The target was the lactose/cellobiose-specific IIB subunit of a phosphotransferase system (PTS) from Atopobiaceae. Its binding site consisted mainly of loops and neighboring helices, and the binder was a nanobody.

Target sequence: MKKIDLFCSAGMSTSMLANKMQEVADAHGIQVKVEAFSSTAIDFQVEHDTPDCILLGPQVRFSFDDVNAKYGAKIPVGVIESADYGNLNGERVLKMAISLIKRGSTA

Starting nanobody: QVQLVESGGGLVQAGGSLRLSCAASGFTSSDYLTHWYRQAPGKEREWVAAIFLGNGVTHYADSVKGRFTISRDNAKNTVYLQMNSLKPEDTAVYYCNVDAASSKNSEYGYWGQGTQVTVSS

The predicted pose of the binder on its target:
Amino acid sequence: MKKIDLFCSAGMSTSMLANKMQEVADAHGIQVKVEAFSSTAIDFQVEHDTPDCILLGPQVRFSFDDVNAKYGAKIPVGVIESADYGNLNGERVLKMAISLIKRGSTA
Amino acid sequence: QVQLVESGGGLVQAGGSLRLSCAASGFTSSDYLTHWYRQAPGKEREWVAAIFLGNGVTHYADSVKGRFTISRDNAKNTVYLQMNSLKPEDTAVYYCNVDAASSKNSEYGYWGQGTQVTVSS
């Protein structure tokens, strides 16, 4: 089972998006676990419960270069589009995450 | 220095209407959702509606769809909840909320003090 972690400064909205992604995955028999966290928890999650994909919310897109430099060789990192975040579009965000996992890290 | 202030609550008869306001200050971006929650005495806090300030897209709980409308005025940094066809079961303290991320089950960011809505039968 692949692990997809969403990180943003807005936990409740990110949790709603993660739930919509999980619903889409479950409906299609896709074996992933989608969870939402504070953007301050990235290092802790990578260290203690390593994800297969890191997705950053639009509020923390400025962190992409640092996060990708730190973890991108082993874990694909993406930024959630502002419209997908606001629309809570679980399908589009899940497709992005699966595409990133299939392409692998930059290692 | 983020502040949220709700207003517009009151006593209204069933079938009536109220408009709640959530005035915000201290935000530097529109890439967030503003939520409305409500809490009736002895019950858990219930999510009601949300609006994405970036593009105005709205989301509603099934219990309020068709009766409540969330909207925004970005120039005034204010989000509104227009509540029509009110029922006694809508009686609650209404809170606005702007998410701030936390660990797994967030503290849900910034909250206002709440405004009481009472719907008499």

Every structure and binding effect described here was computed, not measured. Residues are numbered sequentially along each chain, without an antibody numbering scheme.

In the starting model, the nanobody's CDR3 loop met target residues S9 to S13, CDR2 covered target S82 and G86 to L88, and CDR1 reached target M12, S13, Q59, R61 and S82. Framework residues rested against target M12 and M16. Each trial mutated the incumbent, the best design up to that point, and all mutations were in the binder.

Trial 1 combined Y32N and H59N, and predicted affinity fell sharply. Binder Y32 had rested against target Q59, while binder H59 had hydrogen-bonded to the backbone of target G86 and lain against N87 and L88. The shorter asparagines may have fallen short of these partners, but the variant could not be placed reliably on the target.

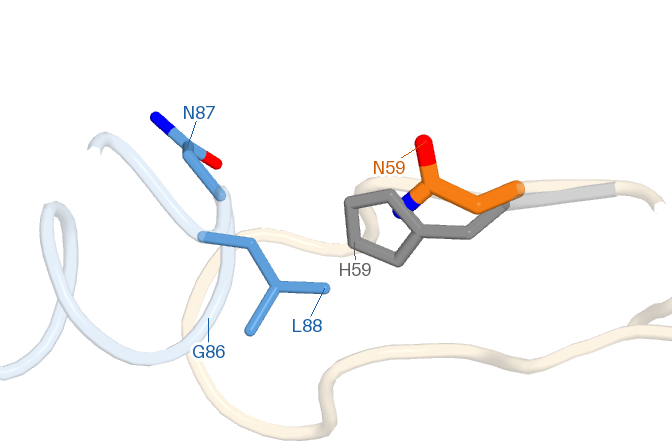
H59N is overlaid on the incumbent's pose near target G86, N87 and L88, with the old side chain gray, the new one orange and target residues blue. Throughout, dashed lines are the polar contacts of just the one model drawn; the text follows the consensus of the predictions, so the two can differ.

Trial 2, F52I with S103R, was strongly disfavored by the calculation. In CDR2, F52 had covered target S82 and G86, whereas S103 in CDR3 had no lasting partner. No dependable binding mode emerged. A flat ring can lie close to the exposed backbone of a glycine, which branched isoleucine may have done poorly.

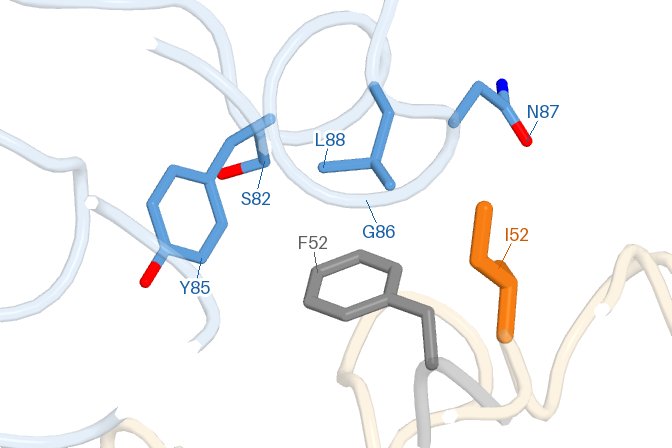
F52I is shown with target S82 and Y85 to L88.

Trial 3 introduced N55D and Y108F and was far inferior by the score. N55 in CDR2 had only grazed target N87, and Y108 in CDR3 had made no consistent contact. These sparse contacts did not explain why adding a charge and removing a hydroxyl left the complex uncertain.

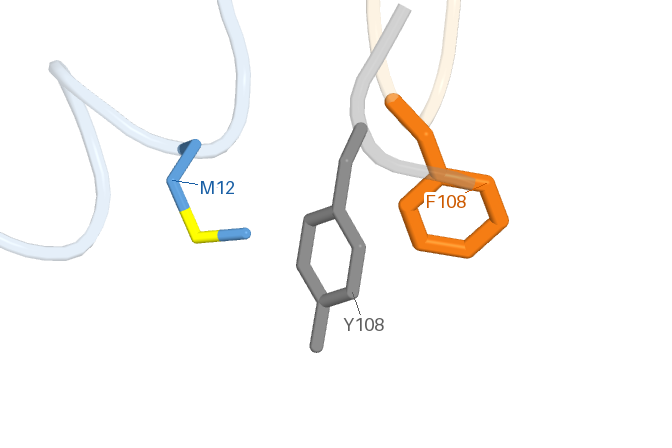
Y108F is overlaid on the incumbent's pose near target M12.

With L33T and S106Q in trial 4, predicted affinity decreased greatly. L33 in CDR1 had leaned on target S13, while S106 in CDR3 had no regular contact. Smaller, more polar threonine may have filled the space less well, although there was no trustworthy model of the variant to confirm it.

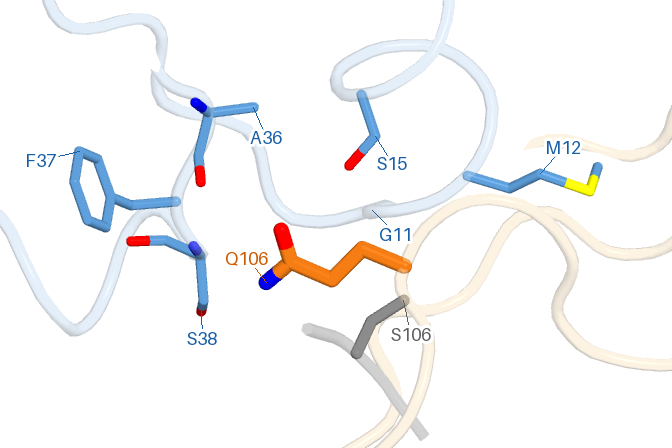
S106Q is shown near target G11, M12, S15 and A36 to S38.

Trial 5 paired L33M with D99S, and the calculation heavily disfavored it. D99 in CDR3 had nestled against target A10, G11 and S13, hydrogen-bonding to the backbone of M12 and S13 and to the S13 side chain. A carboxylate is well suited to gathering backbone amides and hydroxyls, and neutral serine probably could not substitute. However, binder position 33 changed beside the same target serine, and the variant's placement was unresolved.

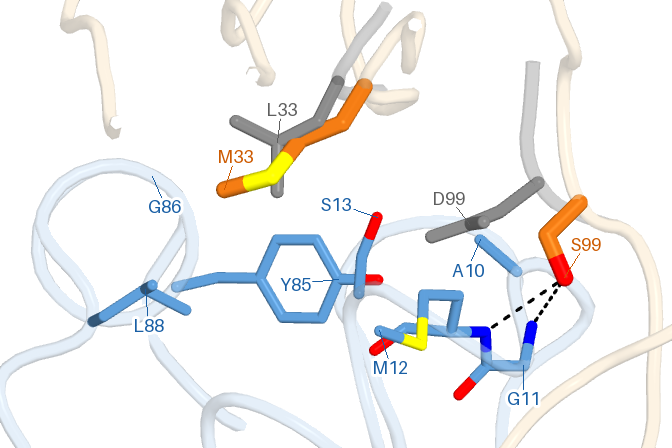
D99S and L33M appear with target A10 to S13, Y85, G86 and L88.

In trial 6, Y32G and Y108F made predicted affinity fall steeply. Glycine removed the ring that had touched target Q59 and may have loosened CDR1, while binder Y108 had no persistent contact to lose. Without a credible bound structure, the two effects could not be told apart.

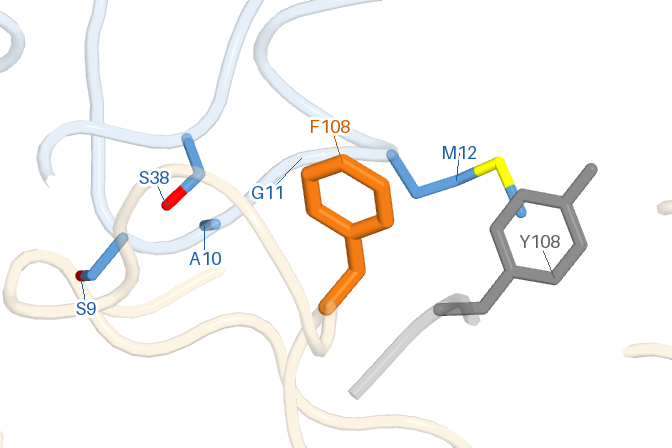
Y108F is superimposed on the incumbent's pose beside target S9 to M12 and S38.

Trial 7, N55Y with Y108F, proved much inferior by the score. Bulky tyrosine may have fitted badly where binder N55 had skimmed target N87, but the model settled on no clear arrangement. Y108F had recurred in several large losses, always with another mutation, so its own effect remained unknown.

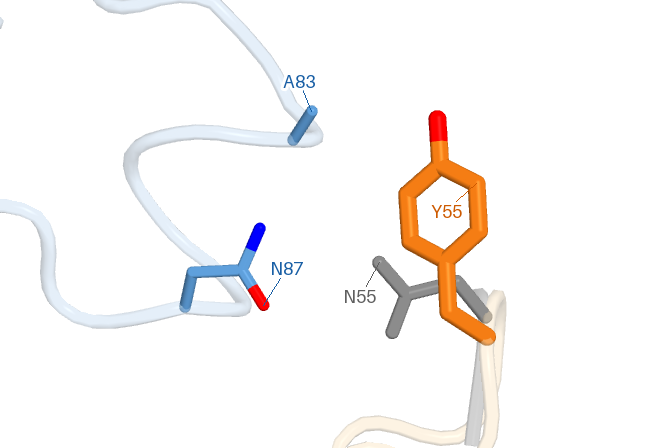
N55Y is shown beside target A83 and N87.

Trial 8 made D31L and A101S, and predicted affinity decreased sharply. Binder D31 had formed a salt bridge with target R61 and hydrogen bonds with S82 and, through its own backbone, Q59. Binder A101 had sat against target S9. Either removing the charge or adding a hydroxyl could have mattered, and the new contacts could not be established.

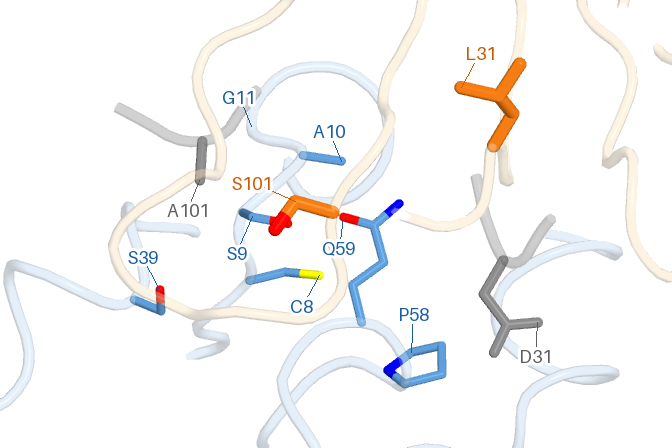
A101S and D31L are overlaid on the incumbent's pose with target C8 to G11, S39, P58 and Q59.

Trial 9 combined L33F and S102P, and predicted affinity rose. Binder F33 kept leucine's contact with target S13 and also reached Y85, G86 and L88, suggesting that the larger ring filled a partly hydrophobic space. Binder F52 gained target Y85 too, although hydrogen bonds from binder D31 to target Q59 and from binder D99 to the target S13 backbone were lost. Neither serine nor proline at binder position 102 held a contact, but proline may have stiffened CDR3. This variant became the incumbent.

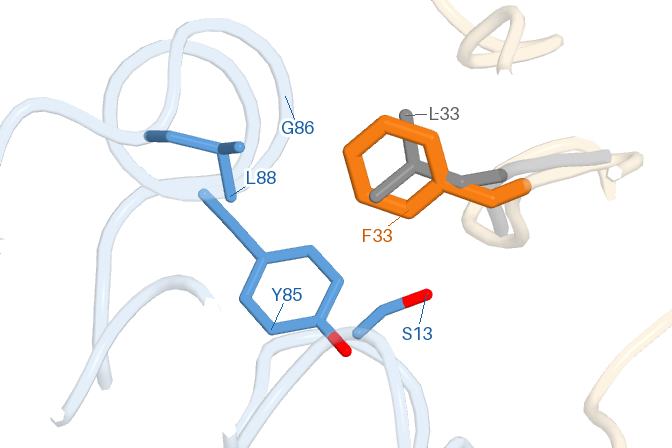
L33F is shown among target S13, Y85, G86 and L88.

Trial 10 introduced N55T and H59M and was strongly disfavored by the calculation. Binder N55 had merely brushed target A83 and N87, so the likelier cost lay at binder H59. Methionine could not reproduce its hydrogen bond to the target G86 backbone, though the predicted complex was too uncertain to test this explanation.

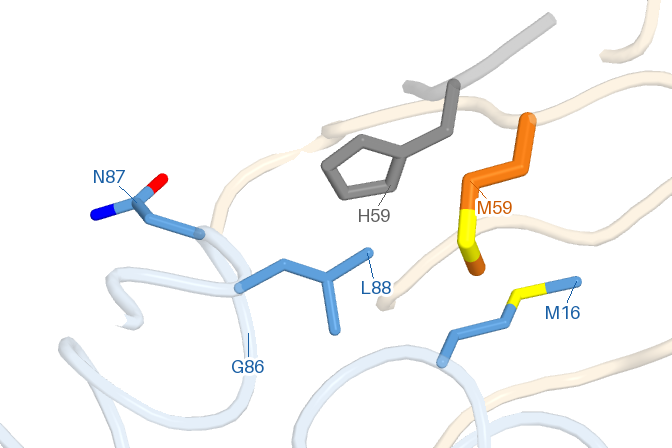
H59M appears with target M16, G86, N87 and L88.

With Y32N and V57A in trial 11, predicted affinity increased greatly. Binder Y32 no longer had a stable contact in the incumbent, and N32 only grazed target Q59. In CDR2, V57 had pressed against target N87, whereas A57 lightly touched G86 and N87. Elsewhere, binder D31 gained packing against target P58, and binder H35 against target M12, so the smaller side chains may have let their neighbors settle. Both mutations were kept, including Y32N, which had been part of a losing pair on a different background in trial 1.

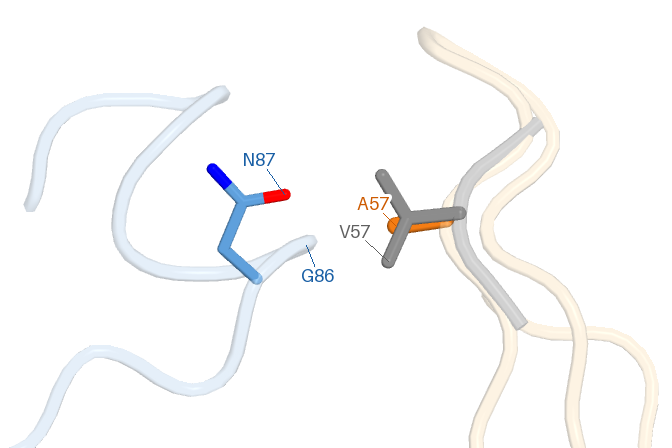
V57A is shown beside target G86 and N87.

Trial 12, F52M with P102N, was far inferior by the score. Binder M52 retained target Y85 and G86 and added S82, while binder N102 exchanged the packing that proline had by then acquired against target T40 for a hydrogen bond to S39. However, binder F33 lost target L88, and binder D99 lost target G11. The more flexible replacements may have supported these central residues less well.

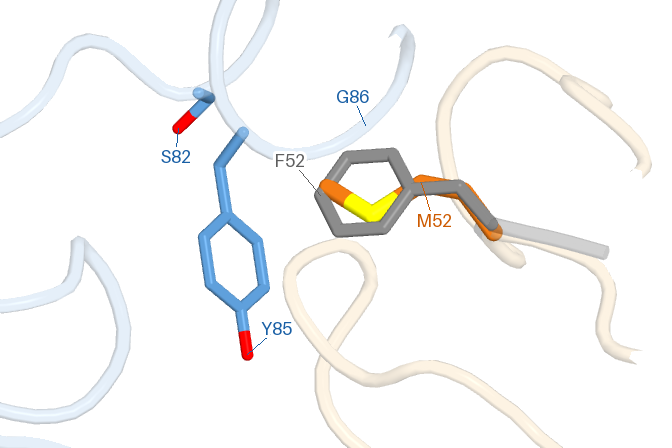
F52M appears with target S82, Y85 and G86.

Trial 13 made F33G and F52L, and predicted affinity fell steeply. Both binder rings had lain against target Y85 and G86, with F33 also spanning target S13 and L88. Removing one and exchanging the other for leucine probably dismantled this aromatic patch, and no convincing complex was found.

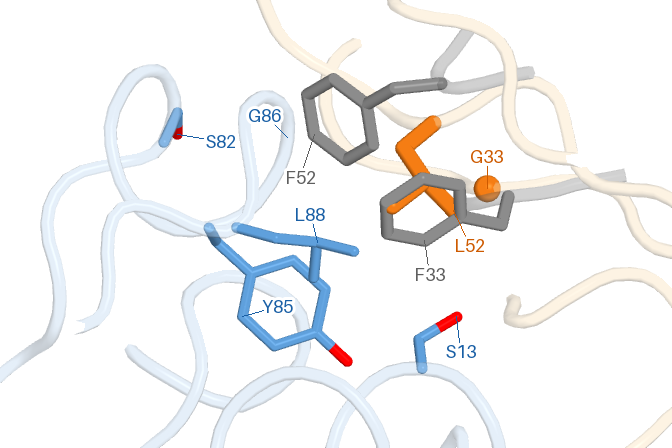
F52L and F33G are shown with target S13, S82, Y85, G86 and L88.

Trial 14 paired D31L with Y108G, and the calculation favored it. Binder L31 gave up the salt bridge to target R61 and the hydrogen bond to S82, but kept P58 and added packing and a backbone hydrogen bond with Q59. Leucine plausibly suited the nonpolar parts of this proline and glutamine. Binder A101 also gained target C8. Binder position 108 had no sustained contact before or after, though glycine may have helped CDR3 adjust. Both mutations passed into the incumbent.

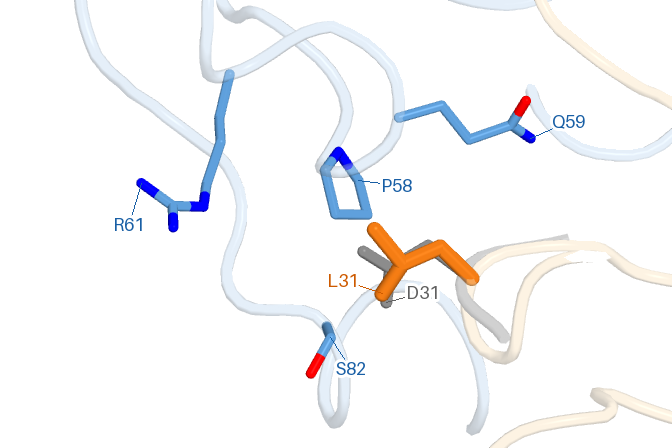
D31L is shown among target P58, Q59, R61 and S82.

In trial 15, F52Q and H59I brought a large decrease in predicted affinity. A polar amide replaced the ring over target S82, Y85 and G86, and a nonpolar side chain replaced the histidine bonded to the G86 backbone. Each change seemed ill matched to its surroundings, although the variant's orientation remained in doubt.

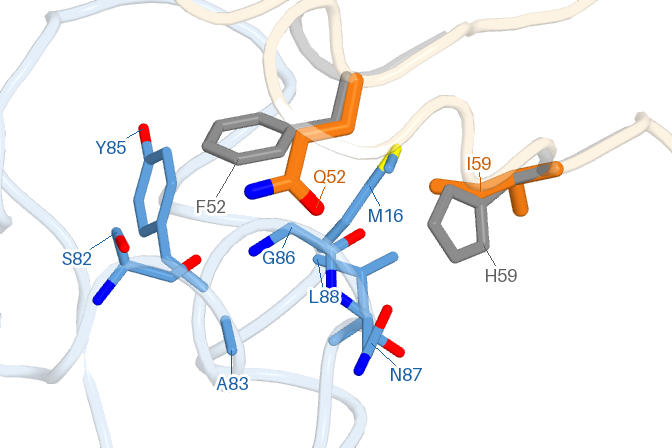
H59I and F52Q are overlaid on the incumbent's pose near target M16, S82 and Y85 to L88.

Trial 16, L31D with A100G, was inferior by the score. Binder D31 recovered target R61 and S82 but let go of Q59, while binder position 100 stayed in only marginal contact. Binder W47 lost target M12, binder D99 its hydrogen bond to target S9, and binder A101 its contact with target C8. Glycine may have loosened CDR3, and restoring the salt bridge did not prevent the decline.

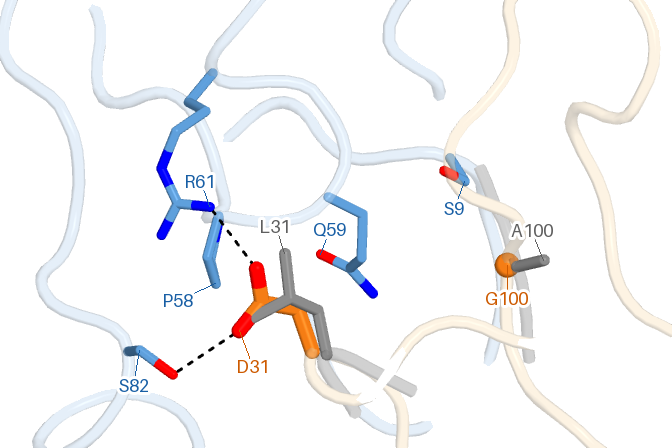
L31D and A100G appear with target S9, P58, Q59, R61 and S82.

Trial 17 introduced A100Q and A101I, and predicted affinity fell sharply. Binder Q100, like alanine before it, hardly met the target. Binder A101 had fitted against target C8 and Q59, with a backbone hydrogen bond to the latter, but I101 only brushed target S9. Binder D99 also lost its hold on target S9 and G11, suggesting that the larger side chains displaced CDR3.

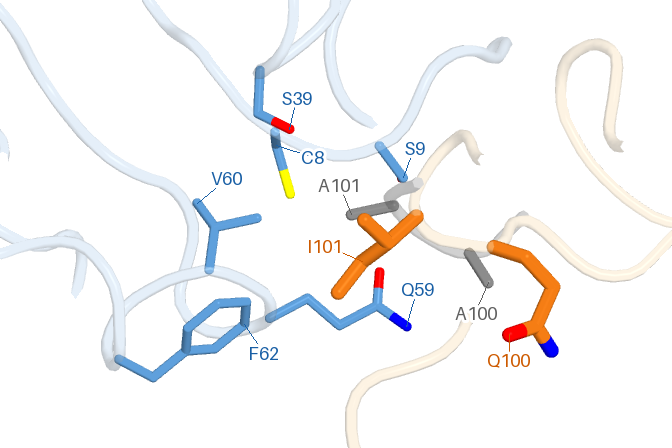
A101I and A100Q are shown near target C8, S9, S39, Q59, V60 and F62.

The best design was therefore that of trial 14, which carried D31L, Y32N, L33F, V57A, S102P and Y108G. It was far superior to the starting nanobody by the score, and its interface was predicted with confidence.

Final nanobody: QVQLVESGGGLVQAGGSLRLSCAASGFTSSLNFTHWYRQAPGKEREWVAAIFLGNGATHYADSVKGRFTISRDNAKNTVYLQMNSLKPEDTAVYYCNVDAAPSKNSEGGYWGQGTQVTVSS

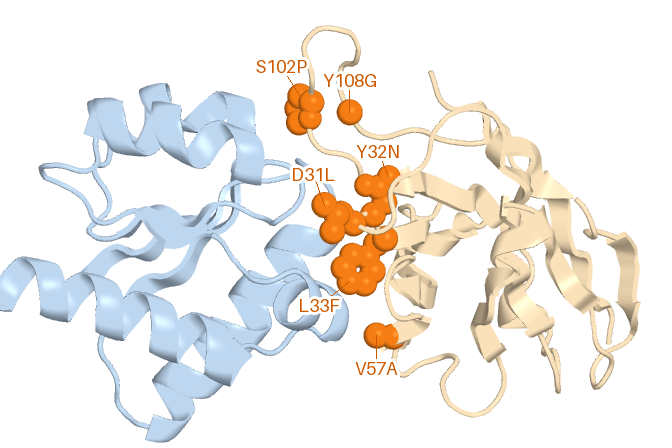
The final complex is shown with the target pale blue, the binder pale orange and the side chains that differ from the start as orange spheres.

The predictions favored a binder that engaged three parts of this target. At target S9 to S13, binder D99 supplied a carboxylate for backbone and serine hydrogen bonds, supported by binder H35 and by binder W47 against target M12 and M16. Across target S82 to L88, the preferred binder residues were aromatic F33 and F52 and hydrogen-bonding H59, with N55 bonded to target N87 and a small alanine at binder position 57. Around target C8, P58 and Q59, they were nonpolar L31 and compact A101, while neighboring binder P102 rested on target T40.

Because mutations came in pairs, these individual preferences remained inferences. Within that limit, the predictions favored small side chains at the lightly engaged binder positions 32, 57 and 108 in the combinations that were kept. They argued against removing the rings at 33 and 52, replacing H59 or D99, or crowding positions 100 and 101.